# Side-chain edits in a nanobody directed at ApaG

The target was ApaG from Gammaproteobacteria, annotated as a Co2+/Mg2+ efflux protein. The site examined lay across several β-strands and their adjoining loops, and mixed hydrophobic, polar and charged side chains.

Target sequence: MNIEAYVDISVKVEYLGVEERGRLFQHAFAYKIRITNFSTHNIQLLDRHWWIFDSDGKLTEVSGEGVVGQTPTFAPNQDFEYTSWALIDTHIGTMKGEFGFIDLETDTRFVVQIPEFTLAHPGVLQ

Starting nanobody (VHH, 118 residues): QVQLQESGGGLVQPGGSLRLSCIASGRTDSINMMGWFRQVPGKERTFVSGIRWSGGSTYYVNSVKGRFTISRDRAKNTVYLQMNSLKPEDTAVYYCAASVDEADNLYWGQGTQVTVSS

The predicted pose of the binder on its target:
Amino acid sequence: MNIEAYVDISVKVEYLGVEERGRLFQHAFAYKIRITNFSTHNIQLLDRHWWIFDSDGKLTEVSGEGVVGQTPTFAPNQDFEYTSWALIDTHIGTMKGEFGFIDLETDTRFVVQIPEFTLAHPGVLQ
Amino acid sequence: QVQLQESGGGLVQPGGSLRLSCIASGRTDSINMMGWFRQVPGKERTFVSGIRWSGGSTYYVNSVKGRFTISRDRAKNTVYLQMNSLKPEDTAVYYCAASVDEADNLYWGQGTQVTVSS
Repeated sequence: MNIEAYVDISVKVEYLGVEERGRLFQHAFAYKIRITNFSTHNIQLLDRHWWIFDSDGKLTEVSGEGVVGQTPTFAPNQDFEYTSWALIDTHIGTMKGEFGFIDLETDTRFVVQIPEFTLAHPGVLQ
Repeated sequence: QVQLQESGGGLVQPGGSLRLSCIASGRTDSINMMGWFRQVPGKERTFVSGIRWSGGSTYYVNSVKGRFTISRDRAKNTVYLQMNSLKPEDTAVYYCAASVDEADNLYWGQGTQVTVSS
């Protein structure tokens, strides 16, 4: 079974503001992620890996256990939402990533891709 | 590594106030933002408030604007959350969080319980 095809990920982004630090600006964004298990197996989120790009071409890579300090388990049709934040040095950037899971019925690991999403100040998009 | 220790939770009546504190230790010279999340049993941990460490810019979820105030004391590596006009829906475990770079790599405290009930 291609179980990763049955895990849905959606993302909503909110701009929080900007802080000037010397000659540089750092932009803060909150992002809310909803993960839904549409498979017929119990699964558990174990880790995440993020690629964060700013518009100057800077790549920041982050990985770690869980999300927001948790490794939630998902029964079939169960979802989980969380909010976190990201900081970038430019008005526009992107994030994409991966969630690592374990299928609790088969004891096998799999990866779900997090689709790329934009981090942008609303005024810059104009 | 950064370690975070919360304090100041407790039981309070609706309309009351509490002040939460979170002290950071370890590699604190690279902290760029600190803040608070909260979690109700059976639900996900959600953002409440944050403060940029160097510049002091503050952020709030809409449900707490005007009632909660975040502040920091950089000399003590401490962030505070003054919670006024508390409501039963503010009942949760409050977690301190800190980021130490430009990426989503949060460090967490162990949480402090806030209970608002008559």

Residues were numbered sequentially along each chain, without an antibody numbering scheme. Computation, not measurement, supplied both the structures and the verdicts on whether binding rose, fell or held. Each candidate was made from, and compared with, the best design so far, called the current lead.

## 1. Y59->S

This edit replaced a CDR2 tyrosine with a small polar residue. The starting design had no reliably modelled binding position, so Y59 had no known partners. Predicted binding was about as strong as before, and the edit was not kept. The variant could not be placed either, so the comparison said little about this position.

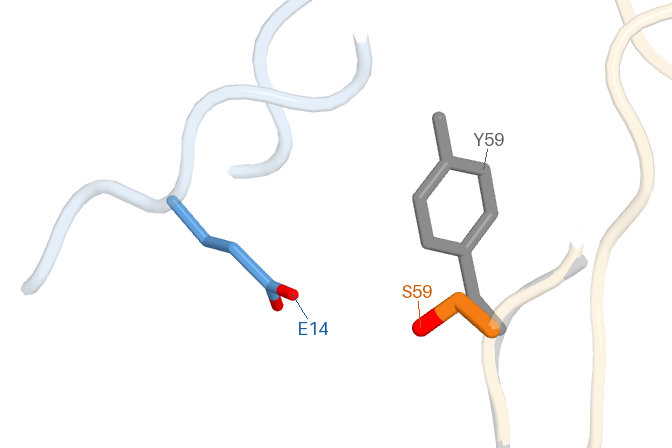
Y59->S near target E14, with the old binder laid onto the new pose, the old side chain gray, the new one orange and target residues blue. Here and below, any dashes link polar atoms that lie close in one sampled model; some don't hold up in repeat predictions, and the text doesn't count them.

## 2. N105->P

N105, in CDR3, likewise had no assignable contacts. With proline there, the predicted outlook for binding was strongly positive, and the candidate became the current lead. A defined complex emerged, in which P105 rested against target W85 and hydrogen-bonded through its backbone to target R48. Proline restricts backbone rotation and may have held CDR3 in a shape suited to the site.

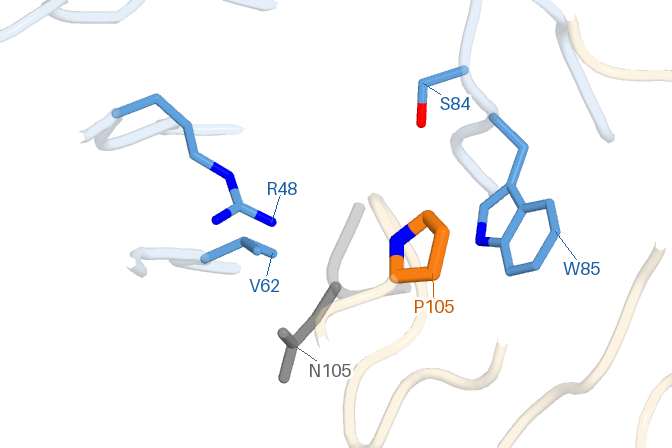
N105->P with target R48, V62, S84 and W85.

## 3. R52->E

In CDR2, R52 hydrogen-bonded to target Q26 and lay against target L87. Set against the current lead, the charge-reversed variant was predicted to be far inferior and was discarded. The nanobody adopted a different pose, with E52 only grazing target S84. Glutamate probably lacked the reach and hydrogen-bond donors that had suited arginine to this spot.

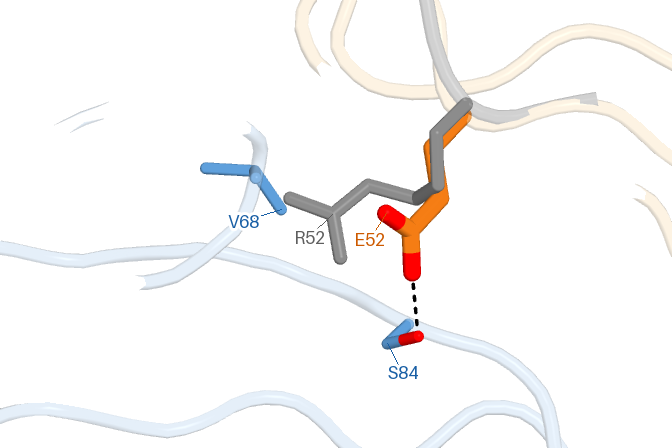
R52->E with target V68 and S84, the old binder laid onto the new pose.

## 4. E102->V

E102, in CDR3, formed a salt bridge with target K58 and a hydrogen bond with target Q26. It also met target L87 through packing and a backbone hydrogen bond, but sat near the like-charged target D89. The computed call for valine was no change, and the current lead stayed.

V102 kept the backbone bond and leaned on target T60, while binder R52 lost touch with target L87. New packing and relief from repulsion may have offset the lost polar bonds.

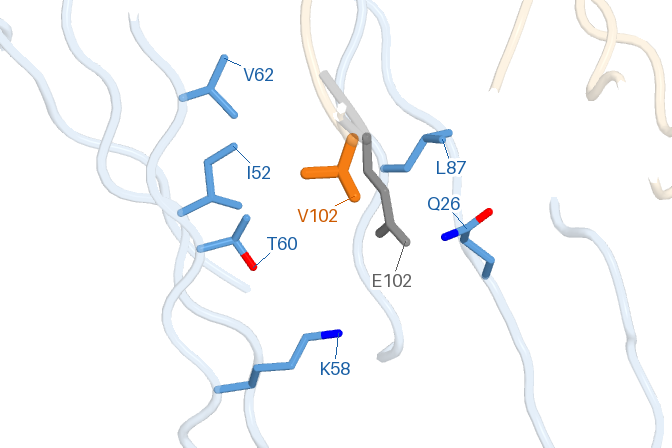
E102->V with target Q26, K58, T60 and L87.

## 5. D101->F/E102->T/D104->W

Three acidic CDR3 residues were replaced together. D101 lay against target V62, and E102 engaged target Q26, K58 and L87. D104 formed a salt bridge with target R48 and hydrogen bonds with target Y31, W50, S84 and the W85 backbone.

Predicted binding was much weaker, and the candidate was dropped. No dependable complex was obtained. Putting a bulky indole into the polar network of D104 was a plausible cause, though the edits could not be separated.

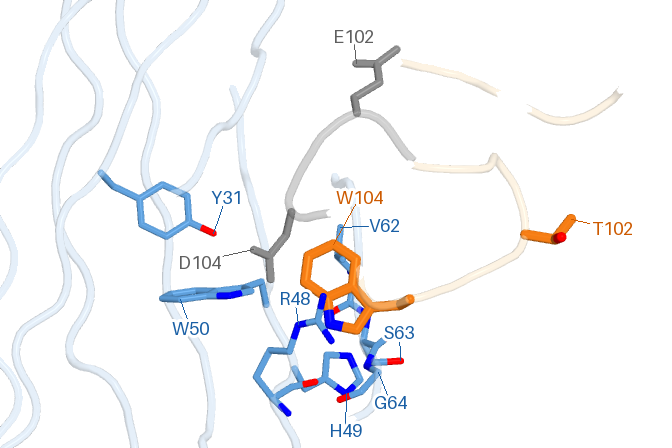
D104->W and E102->T near target Y31, R48, W50 and V62, the variant laid onto the earlier design's pose.

## 6. G35->L/D101->E/E102->P

G35, in CDR1, brushed target W85, D101 touched target V62, and E102 paired its backbone with that of target L87. The computed outlook was strongly negative, and none of the edits was retained. The variant had no trustworthy pose. Proline lacks an amide hydrogen and might have disrupted the backbone pairing, while leucine might have crowded the space left by glycine.

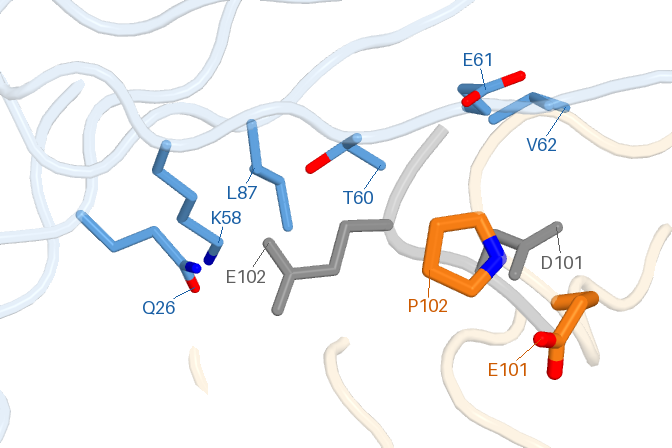
E102->P and D101->E near target K58, T60, V62 and L87, the variant laid onto the earlier design's pose.

## 7. D104->S

Here D104 alone was changed, testing its salt bridge to target R48 and the surrounding hydrogen bonds. Its modelled binding proved inferior to that of the current lead, so aspartate stayed.

S104 made only a backbone hydrogen bond to target S84. The pose shifted, bringing binder Y59 onto target G17 and V18 but costing framework contacts with target V68, E81 and S84. A short, neutral side chain apparently could not replace the carboxylate beside target R48.

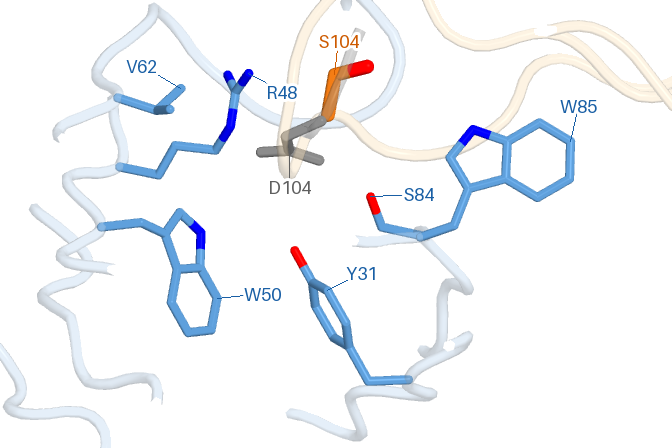
D104->S with target Y31, R48, W50, S84 and W85.

## 8. Y59->S

The first edit recurred in a design where Y59 lay against target L16, A28 and L87. The predicted result was a large loss, and tyrosine was retained. S59 scarcely reached target L16, and framework residues R45, T46 and F47 lost contacts with target T83. The ring probably supported the interface by covering a hydrophobic patch, a role that could not show while the starting design lacked a defined pose.

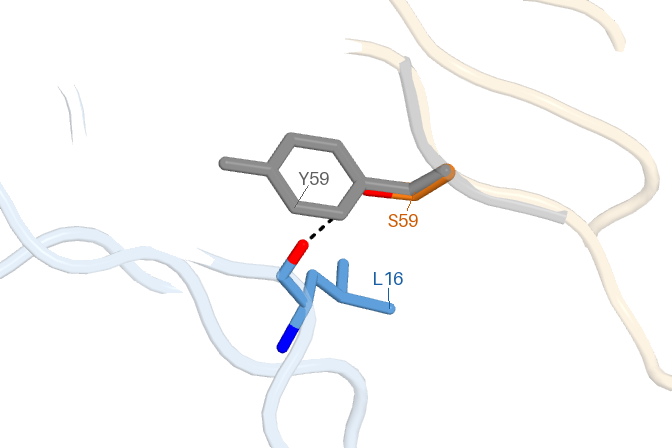
Y59->S with target L16, the old binder laid onto the new pose.

## 9. S99->T/E102->V/L106->F

In CDR3, S99 made slight contact with target W85, and L106 with target R48, G64 and E65; E102 held target Q26, K58 and L87. The variant was predicted to bind more weakly than the current lead and was set aside.

T99 remained peripheral and V102 met target V62. F106 settled against target T83, S84 and W85, with a backbone bond to T83, but the pose shifted and framework contacts with target V68, E81 and S84 disappeared. Since E102->V alone had been neutral, suspicion fell on the other two edits or their combination.

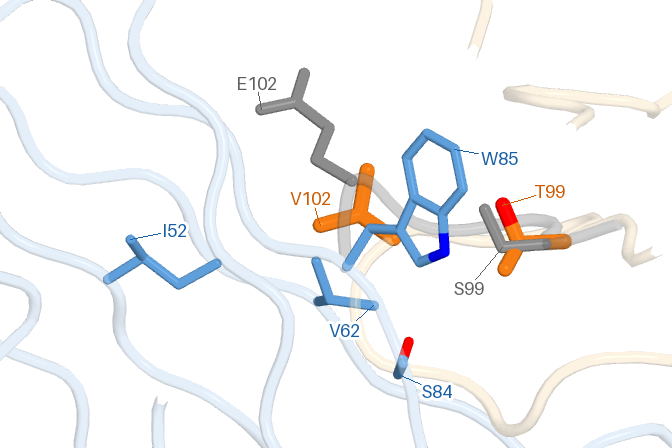
E102->V and S99->T with target I52, V62, S84 and W85, the old binder laid onto the new pose.

## 10. N32->Y/M33->A/E102->V

In CDR1, N32 had no consistent partner and M33 lay against target W85, while E102 in CDR3 still bridged to target K58. The predicted outlook was positive, and all three edits passed into the current lead.

Y32 hydrogen-bonded to target Q26, A33 only skimmed target W85, and V102 contacted target T60 and L87 while keeping its backbone bond. Binder Y59 also gained a bond to target Q26, whereas binder R52 let go of target Q26 and L87. Tyrosine's reach and the room freed by alanine may have let the loops settle closer, but no single edit could be credited.

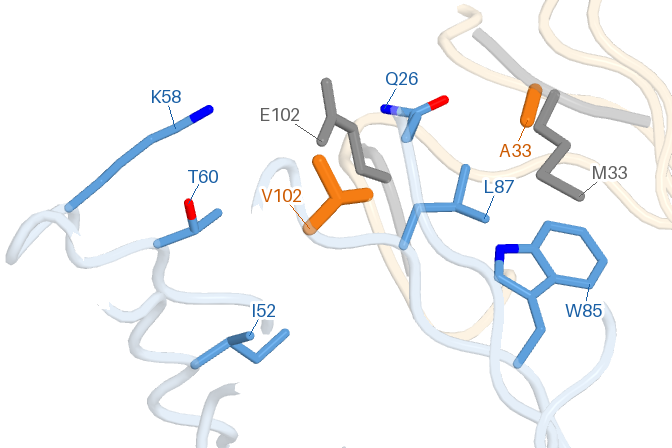
E102->V and M33->A with target Q26, K58, T60, W85 and L87.

## 11. R52->E

Binder R52 now sat near the like-charged target R21, a repulsion that glutamate would remove. Compared with the current lead, the variant's predicted binding was inferior, and arginine stayed. E52 touched target L87, but the pose shifted: binder Y32 exchanged target Q26 for L87, and binder F37 left target S84. Both tests of glutamate had moved the nanobody, suggesting that arginine helped position it.

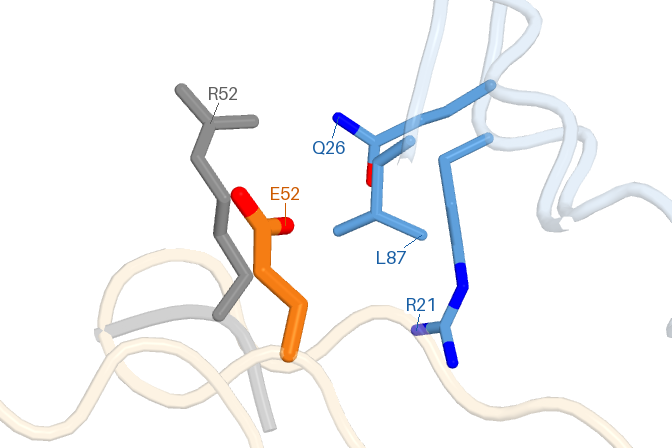
R52->E with target R21, Q26 and L87.

## 12. T58->E

T58, in CDR2, made only glancing contact with target E19. The computed verdict was no change, and the edit was not adopted. E58 found no lasting partner, so its charge probably stayed exposed to solvent, where it mattered little.

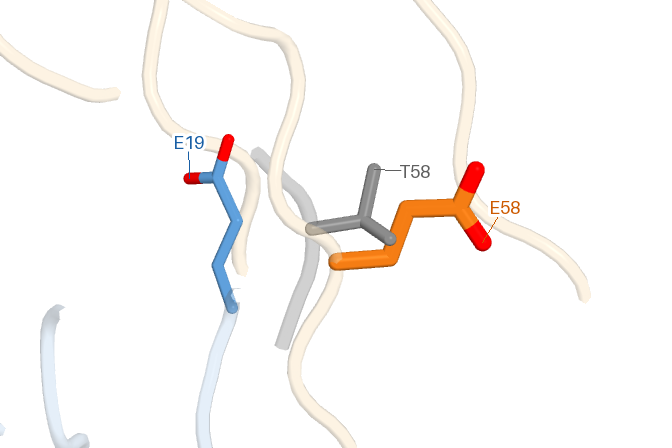
T58->E with target E19.

## 13. A103->W

A103, in CDR3, rested against target A86. With tryptophan there, predicted binding was stronger, and the candidate became the current lead.

W103 spread across target I52, W85, A86 and L87 and hydrogen-bonded to the L87 backbone. Binder R52 regained target Q26, and binder F47 paired its backbone with that of target T83. The indole probably buried hydrophobic surface beyond alanine's reach while satisfying a backbone polar group.

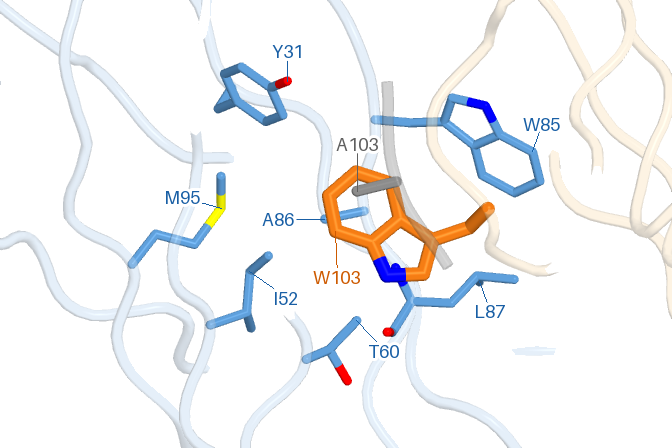
A103->W with target I52, W85, A86 and L87.

## 14. A33->V

Binder A33 now lay against target W85, and valine added two methyl groups. The computed outlook was strongly negative, so alanine was kept. The complex could no longer be modelled reliably. Size alone seemed an unlikely cause, since methionine had been accommodated earlier. Valine's branching next to the backbone may have fitted poorly, especially with binder W103 now also against target W85.

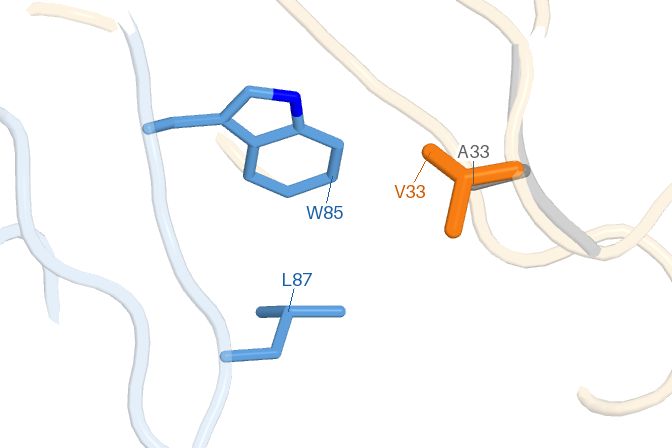
A33->V near target W85 and L87, the variant laid onto the earlier design's pose.

## 15. R52->E/W103->P/P105->T

Binder R52 engaged target Q26 and L87, W103 covered the patch around target I52 and W85, and the P105 backbone bonded to target R48. Against the current lead, the variant was predicted to be far inferior and was rejected. No credible pose remained. Each edit removed a residue favored in an earlier comparison, so all three could have contributed.

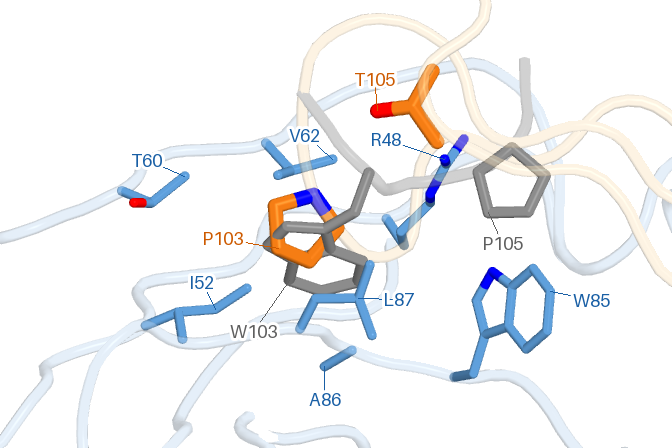
W103->P and P105->T with target R48, I52, W85, A86 and L87.

## 16. T58->N/Y59->L/L106->I

Binder T58 by now held target E19 through packing and both backbone and side-chain hydrogen bonds. Y59 contacted target G17, V18, A28, W85, L87 and the Q26 backbone, while L106 just reached target G64. The predicted call was a large loss, leaving the current lead unchanged.

N58 had no stable partner, and L59 only brushed target G17 and V18. I106 gained target T83 and S84 in a shifted pose that cost binder Y32 and F37 their contacts. Loss of the tyrosine ring was a likely contributor, as with Y59->S, though it was not isolated here.

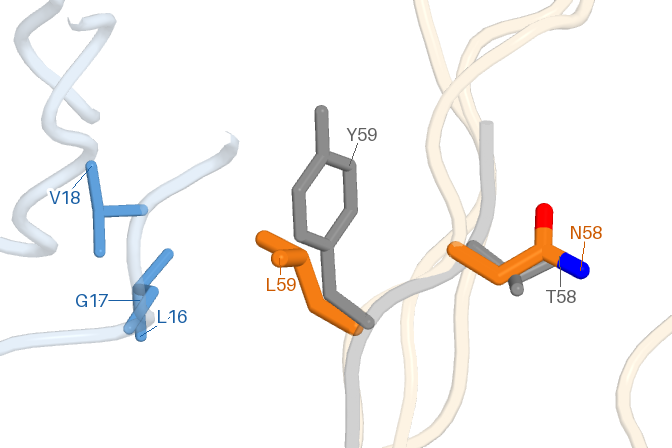
Y59->L and T58->N with target L16, G17 and V18, the old binder laid onto the new pose.

## The resulting design

The best design was candidate 13, carrying N32->Y/M33->A/E102->V/A103->W/N105->P. It had a confidently modelled interface and far better predicted binding than the start.

Final sequence: QVQLQESGGGLVQPGGSLRLSCIASGRTDSIYAMGWFRQVPGKERTFVSGIRWSGGSTYYVNSVKGRFTISRDRAKNTVYLQMNSLKPEDTAVYYCAASVDVWDPLYWGQGTQVTVSS

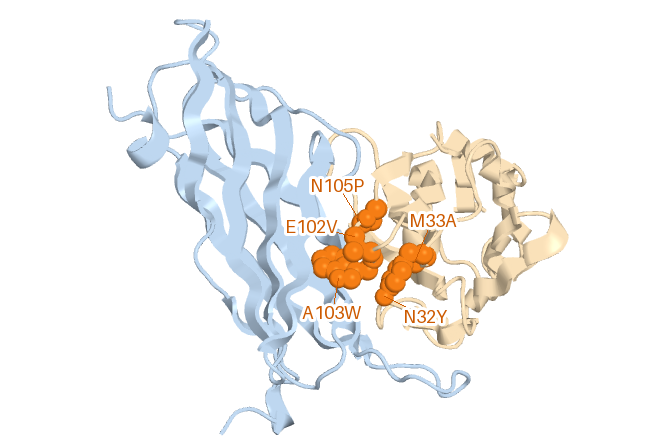
The final complex, with the target pale blue, the binder pale orange and side chains that differ from the start as orange spheres.

## What the target wanted from a binder

The predictions favored large aromatic side chains at binder positions 59 and 103, covering the hydrophobic surface around target W85 and L87 and hydrogen-bonding to the target backbone. Beside target R48 they favored aspartate at binder position 104 and proline at 105. Near target Q26 they favored arginine at 52 and, as part of a joint edit, tyrosine at 32 with alanine at 33. Position 102 accepted glutamate or valine. The unedited framework residues F37, R45, T46, F47 and W108 completed the interface, chiefly around target V68, T83 and S84.

The predictions argued against glutamate at binder position 52, valine at 33, and serine at 59 or 104. They also discouraged trading framework contacts for new loop contacts, since every shifted pose that released binder F37 from target S84 came with weaker predicted binding.